The target is a DUF2533 domain-containing protein from Paenibacillus.

Target sequence: MNVHEAITNHTRKQNAHLERFLELENEREAAIEEAIALCIAGEPFSVDAINAATDRINRHARNGISPTRVHVTPDMVREAARKKLK

Starting nanobody (VHH) binder, numbered sequentially along the chain: EVQLVESGGGLVQPGGSLRLSCAASGFIFSISTMSWVRQAPGKGLEWVATISGLRSFTDYVDSVKGRFTISRDNAKKSLYLQMNSLRAEDTAVYYCAKISEFSNGIFSRGQGTLVTVSS

Modelled complex:
């Protein structure tokens, strides 16, 4: 493998890595929206789907250069919902 | 899938006005924190203004306070930026951005709309 091929292969891997991160981030953001919407409506909500997506994001970050995300608690969802109602 | 489409940019003289629009789809717009961000030629991304999902809070970068107004129409899933008293330093591509609630950053932005303020 020559140097140009090594550089090109590295760039393709990093682009694919970030594209996969964006897919996982979309899943996490949708779960966050659902939990907050339920909380605003006064309905039961769970953070499990959010944190399953968080775990996938953090495992993905072990395989390349991409952001990690913090786990979300029910209190974080309640505070976000409270701010949106003000 | 989150989609954001900006429009309303153009060429204007200093002191002029423009109104930018952003059509949003693929997410719960009414509860989402939204921002306008801009990128001047050869520069990094700059935050301009933010509005909360239920319209209770707005904030602006100091350089545009009193000249720009962010607003939204939740029924139309639309975000707006009214820009008055435009200056040459306002020249940039303007992006509509959905803000991530818990990750301190932009979740998604559109393709942008170019604003050129030229004498």

Every complex described here is a computed model, and every binding outcome is a prediction rather than a measurement.

What happens with tyrosine in place of Glu101, in the binder's CDR3 loop?

Prediction: Binding is weaker than for the starting design, which remains the running best. Glu101 lies against the target's Ile36 and Ala80 and forms a salt bridge with its Lys84. The tyrosine variant cannot be placed reliably on the target, but a neutral ring cannot form that bridge, which probably contributes to the loss.

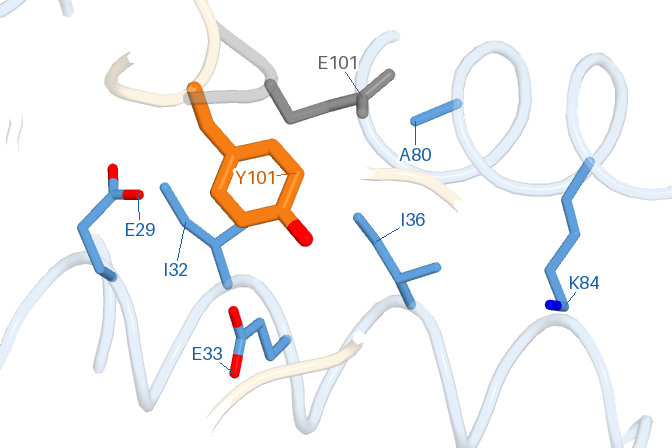
Tyrosine (orange) in place of the binder's Glu101 (gray), with target residues including Ile36, Ala80 and Lys84 in blue. Dashes in these pictures mark polar contacts in a single prediction; the description keeps to bonds found in a majority of the models.

How does alanine in place of Ile31, in CDR1, fare?

Prediction: It scores below the running best. Ile31 touches the target's Ala37 and makes a backbone hydrogen bond to target Lys84. Alanine has the same backbone groups, so the missing hydrophobic bulk is the likelier cause, although the variant's modeled position is too uncertain to confirm this.

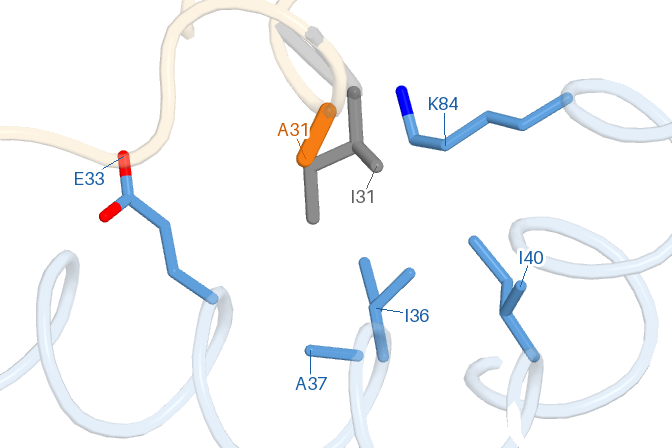
Alanine in place of Ile31, overlaid on the earlier design's pose, with target Ile36, Ala37 and Lys84.

What about aspartate in place of Glu101, back in CDR3?

Prediction: The change is expected to destabilize the complex severely, and no dependable binding arrangement emerges. Aspartate keeps the negative charge but is one carbon shorter. This suggests that charge alone is insufficient, and that the side chain needs glutamate's length to reach target Lys84.

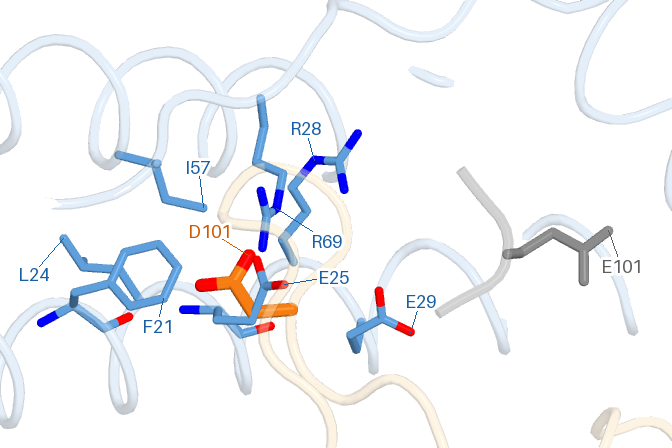
Aspartate in place of Glu101, overlaid on the earlier design's pose, with target Glu25, Arg28, Glu29 and Arg69.

What does threonine in place of Ser103, also in CDR3, do?

Prediction: Binding is stronger, and Thr103 joins the running best. Serine only grazes the target's Glu25, Glu29 and Arg69, whereas threonine settles against Arg69. Its extra methyl group plausibly supplies a little more contact surface while the side chain stays small and keeps its hydroxyl.

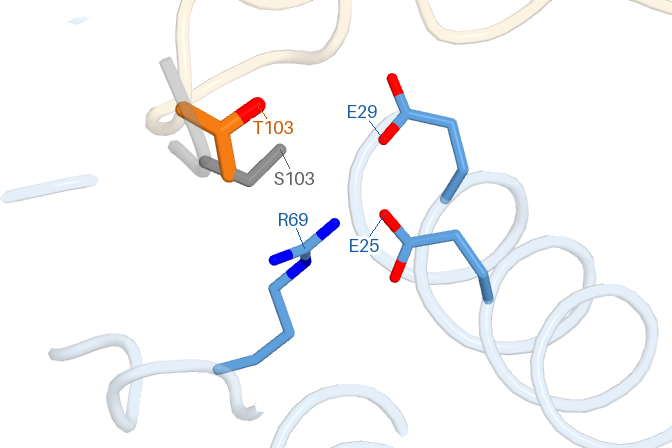
Threonine in place of Ser103, with target Glu25, Glu29 and Arg69.

How does the complex respond to tyrosine in place of Phe107, in CDR3?

Prediction: Binding is about the same, and the running best keeps phenylalanine. Either ring rests on the target's Glu25, Asn26 and Glu29, and tyrosine adds a hydrogen bond to Asn26. Elsewhere, binder Lys98 loses its salt bridge to target Glu29, while binder Ile31 and Glu101 lose packing against target Lys84 and Ile32, respectively. The gain and losses may simply cancel.

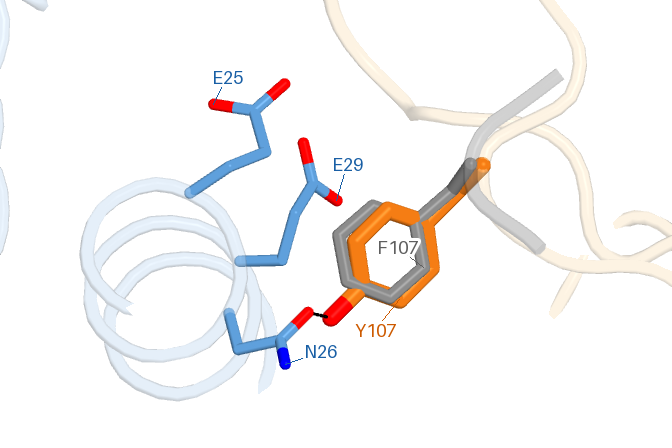
Tyrosine in place of Phe107, with target Glu25, Asn26 and Glu29.

What follows from isoleucine in place of Phe102, in the same loop?

Prediction: The variant scores far below the running best. Phe102 sits on a hydrophobic patch formed by the target's Ile32, Val72, Met76 and Ala80, and with isoleucine the binder has no well-defined position. Both residues are nonpolar, so the patch seems to need the breadth and reach of the ring.

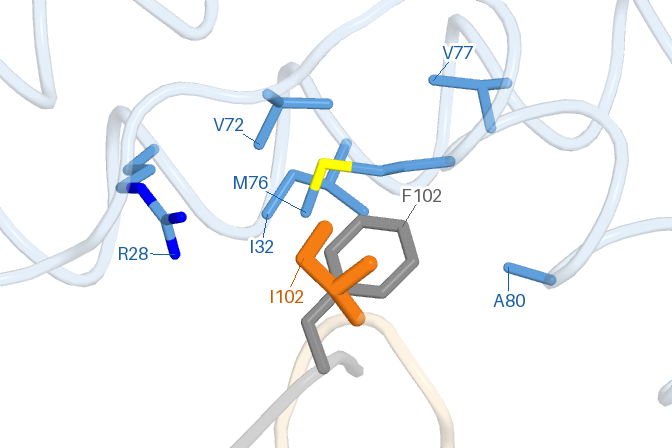
Isoleucine in place of Phe102, with target Ile32, Val72, Met76 and Ala80.

With Thr103 now in CDR3, how does tyrosine in place of Glu101 compare?

Prediction: Binding is much weaker. In the running best, Glu101 makes a backbone hydrogen bond to target Glu29, leans on target Ile32 and Ile36, and still pairs with target Lys84. The tyrosine's contacts again cannot be trusted, and the missing charge remains a reasonable suspect.

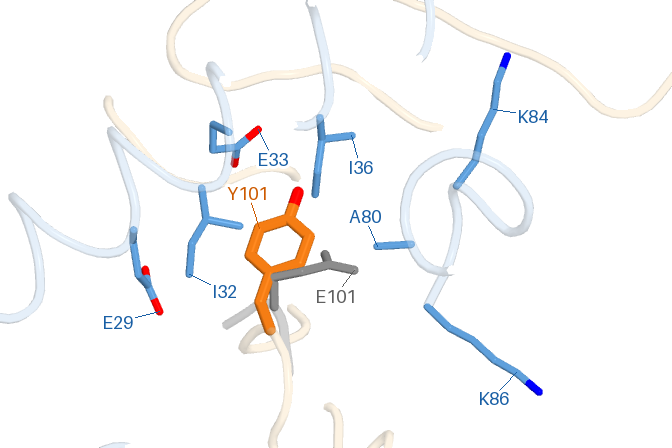
Tyrosine in place of Glu101, with target Glu29, Ile32, Ile36 and Lys84.

What is the effect of glycine in place of Ser100, in CDR3?

Prediction: The change is expected to stabilize the complex, and Gly100 is carried forward. The contacts do not explain why. Serine's hydrogen bond to target Glu29 gives way to a faint touch, and binder Ile31 loses its packing against target Ala37 and Ile40. Perhaps the absence of a side chain lets the loop take a more comfortable shape.

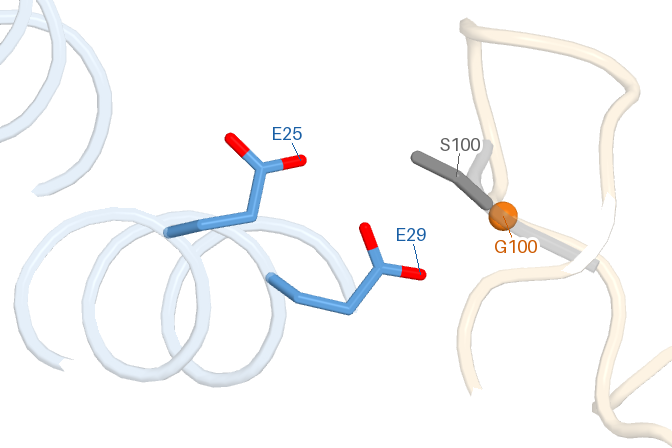
Glycine in place of Ser100, with target Glu25 and Glu29.

What does tyrosine in place of Glu101 do when its CDR3 neighbor is Gly100?

Prediction: It scores far below the running best, and in this round its contacts can be read. Tyrosine keeps the backbone hydrogen bond to target Glu29 and the packing against target Ile32 and Ile36. It even adds a hydrogen bond to target Glu33 and removes a negative charge close to Glu29.

However, the salt bridge to target Lys84 is gone. Binder Lys98 also loses its bridge to target Glu33, and binder Arg55 no longer rests on target Leu85. The charge pairs appear to be worth more than what the ring adds.

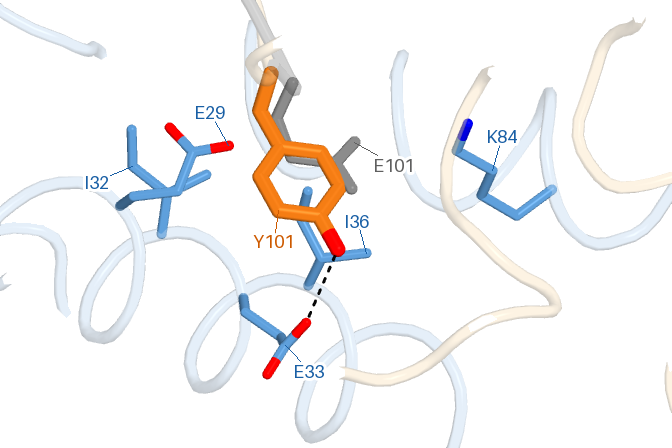
Tyrosine in place of Glu101, with target Glu29, Ile32, Glu33, Ile36 and Lys84.

How does asparagine in place of Gly100, in CDR3, turn out?

Prediction: Binding is much weaker. Glycine only brushes target Glu29, and the asparagine variant finds no reliable fit. Since serine also scores below glycine, this spot may have little room for a side chain or may need glycine's backbone freedom.

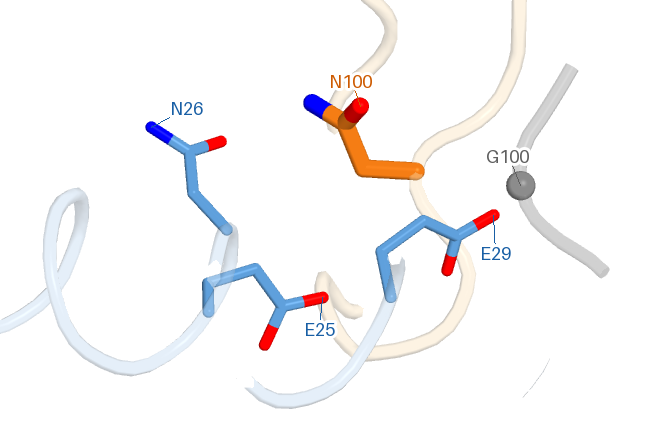
Asparagine in place of Gly100, overlaid on the earlier design's pose, with target Glu25, Asn26 and Glu29.

And glutamine in place of Thr103, further along CDR3?

Prediction: The change is expected to destabilize the complex greatly, and the binder's placement becomes uncertain. By this round Thr103 has only marginal contact with target Arg69, so lost packing hardly accounts for the drop. A long, flexible side chain may fit the loop poorly where compact serine and threonine are accommodated.

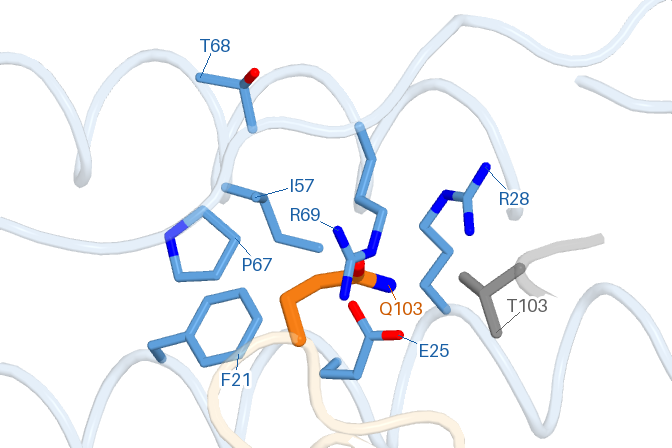
Glutamine in place of Thr103, overlaid on the earlier design's pose, with target Glu25, Arg28 and Arg69.

Over in CDR2, what comes of glycine in place of Ser56?

Prediction: This variant scores above the running best and takes its place. Neither residue holds a lasting contact with the target, and the only contact gained is in another loop, where binder Glu101 now presses against target Glu29. Any benefit is presumably indirect, perhaps through an easier turn in CDR2.

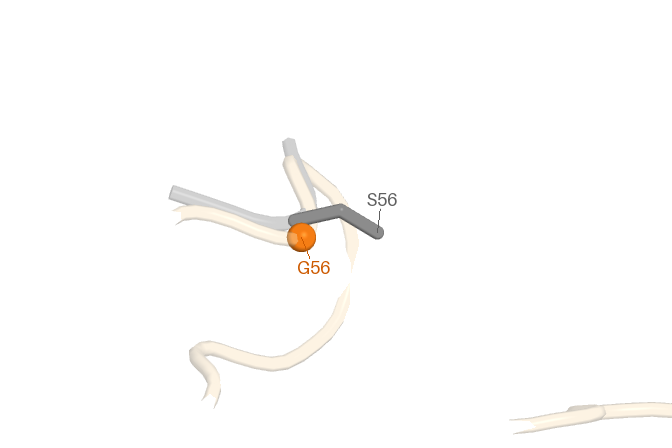
Glycine in place of Ser56, with no target residue near enough to be drawn.

What happens with asparagine in place of Lys98, near the start of CDR3?

Prediction: Binding is far weaker. Lys98 forms salt bridges with the target's Glu29 and Glu33, which lie about a helical turn apart. The variant has no trustworthy bound arrangement, but short, neutral asparagine likely lacks both the reach and the charge that this acidic surface calls for.

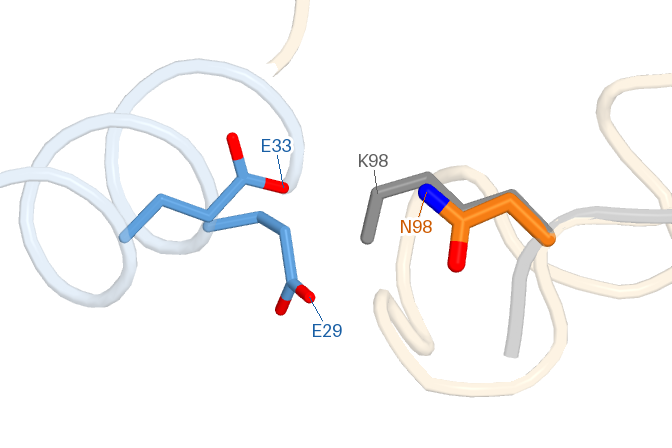
Asparagine in place of Lys98, overlaid on the earlier design's pose, with target Glu29 and Glu33.

Where does lysine in place of Gly100, in CDR3, land?

Prediction: It scores far below the running best. Where glycine hardly meets target Glu29, lysine makes a salt bridge with target Glu25 but also brings its positive charge near target Arg69. That repulsion may contribute, yet neutral asparagine fares badly too, so crowding or backbone strain is the more consistent inference.

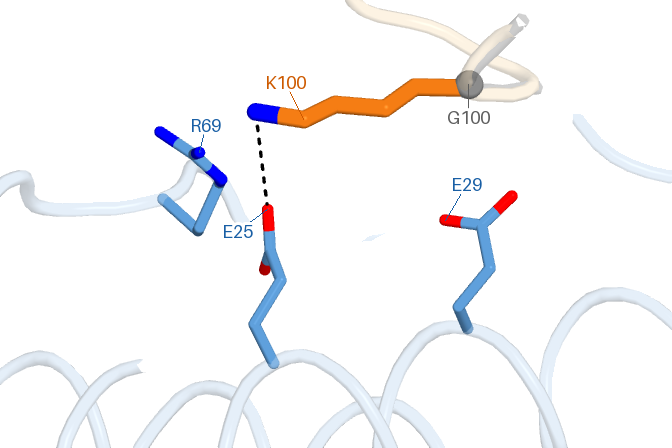
Lysine in place of Gly100, with target Glu25, Glu29 and Arg69.

How does asparagine in place of Phe57, in CDR2, affect the complex?

Prediction: It is expected to stabilize the complex, and Asn57 enters the running best. The phenylalanine only skims Lys86, the last residue of the target chain, while asparagine forms a hydrogen bond to that residue's backbone. A small amide seems better matched to this polar chain end than a ring with little to lie against.

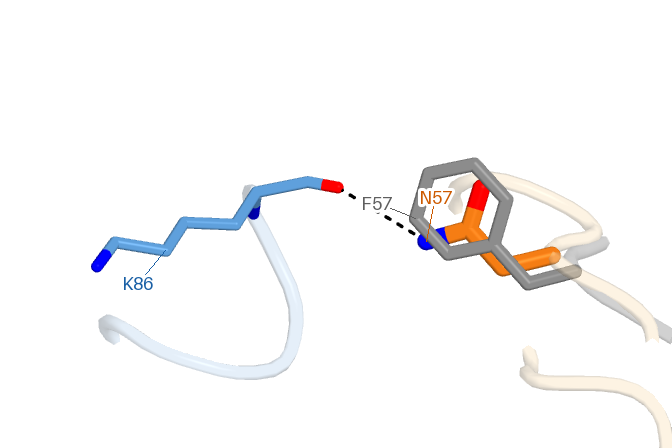
Asparagine in place of Phe57, with target Lys86.

What about alanine in place of Thr33, in the binder's CDR1?

Prediction: Binding is essentially unchanged, and the running best keeps threonine. Thr33 has only a glancing contact with target Lys84, and alanine has no consistent contact at all. There is apparently little to lose by trimming this side chain.

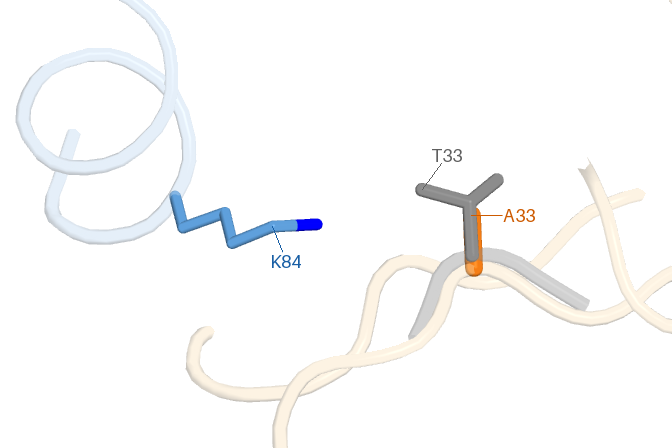
Alanine in place of the binder's Thr33, with target Lys84.

How does tyrosine in place of Phe27, also in CDR1, compare?

Prediction: It scores about level with the running best and is not carried forward. Both rings sit at the fringe of the interface, just brushing target Glu33. The added hydroxyl appears to find no partner on the target.

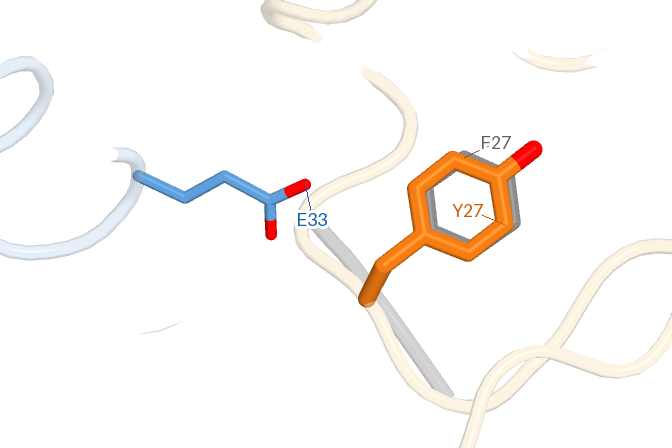
Tyrosine in place of Phe27, with target Glu33.

What does serine in place of Phe107, in CDR3, do?

Prediction: Binding is weaker, so Phe107 stays. The ring covers the target's Glu25, Asn26 and Glu29, while serine scarcely reaches Asn26. Binder Thr103 regains its packing against target Arg69, and binder Glu101 no longer holds its charge close to target Glu29, but these shifts evidently fall short of compensating. Even polar side chains offer carbon surfaces for a ring to lie on.

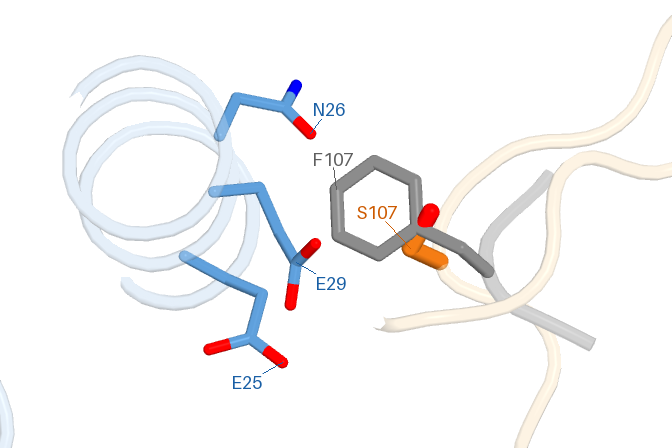
Serine in place of Phe107, with target Glu25, Asn26 and Glu29.

The best design of the series combines glycine in place of Ser56, asparagine in place of Phe57, glycine in place of Ser100 and threonine in place of Ser103. Its predicted binding is much stronger than that of the starting design, and its interface is modeled with confidence.

Final sequence: EVQLVESGGGLVQPGGSLRLSCAASGFIFSISTMSWVRQAPGKGLEWVATISGLRGNTDYVDSVKGRFTISRDNAKKSLYLQMNSLRAEDTAVYYCAKIGEFTNGIFSRGQGTLVTVSS

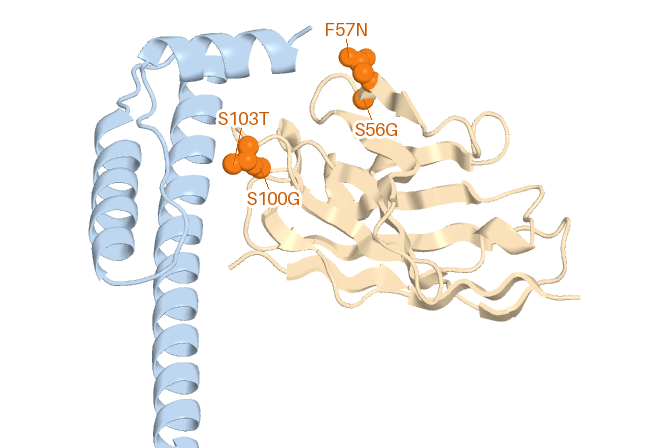
The whole final complex, with the target in pale blue, the binder in pale orange and the side chains that differ from the start as orange spheres.

Against this target, the predictions favor a CDR3 that combines matched charges with aromatic packing. That means lysine at binder position 98 for the target's Glu29 and Glu33, and glutamate at 101 to reach its Lys84. It also means phenylalanine at 102 for the target's hydrophobic patch of Ile32, Val72, Met76 and Ala80, and phenylalanine or tyrosine at 107 to lie across its Glu25, Asn26 and Glu29.

The other loops extend the modeled interface. Binder Ile28 and Ile31 add packing and backbone hydrogen bonds at target Glu33 and Lys84, respectively, with isoleucine preferred to alanine at 31. Binder Leu54 meets target Ile40 and Lys84, while binder Arg55 and Asn57 form hydrogen bonds to the backbone of target Leu85 and Lys86. Around these contacts, the predictions favor small binder residues: glycine at 56 and 100, and threonine at 103.

They argue against removing the binder's charge at 98 or 101, shortening the acid at 101, giving up the ring at 102 or 107, and putting longer side chains at 100 or 103. An added hydrogen bond or salt bridge does not by itself strengthen predicted binding, so each should be weighed against what the rest of the interface gives up.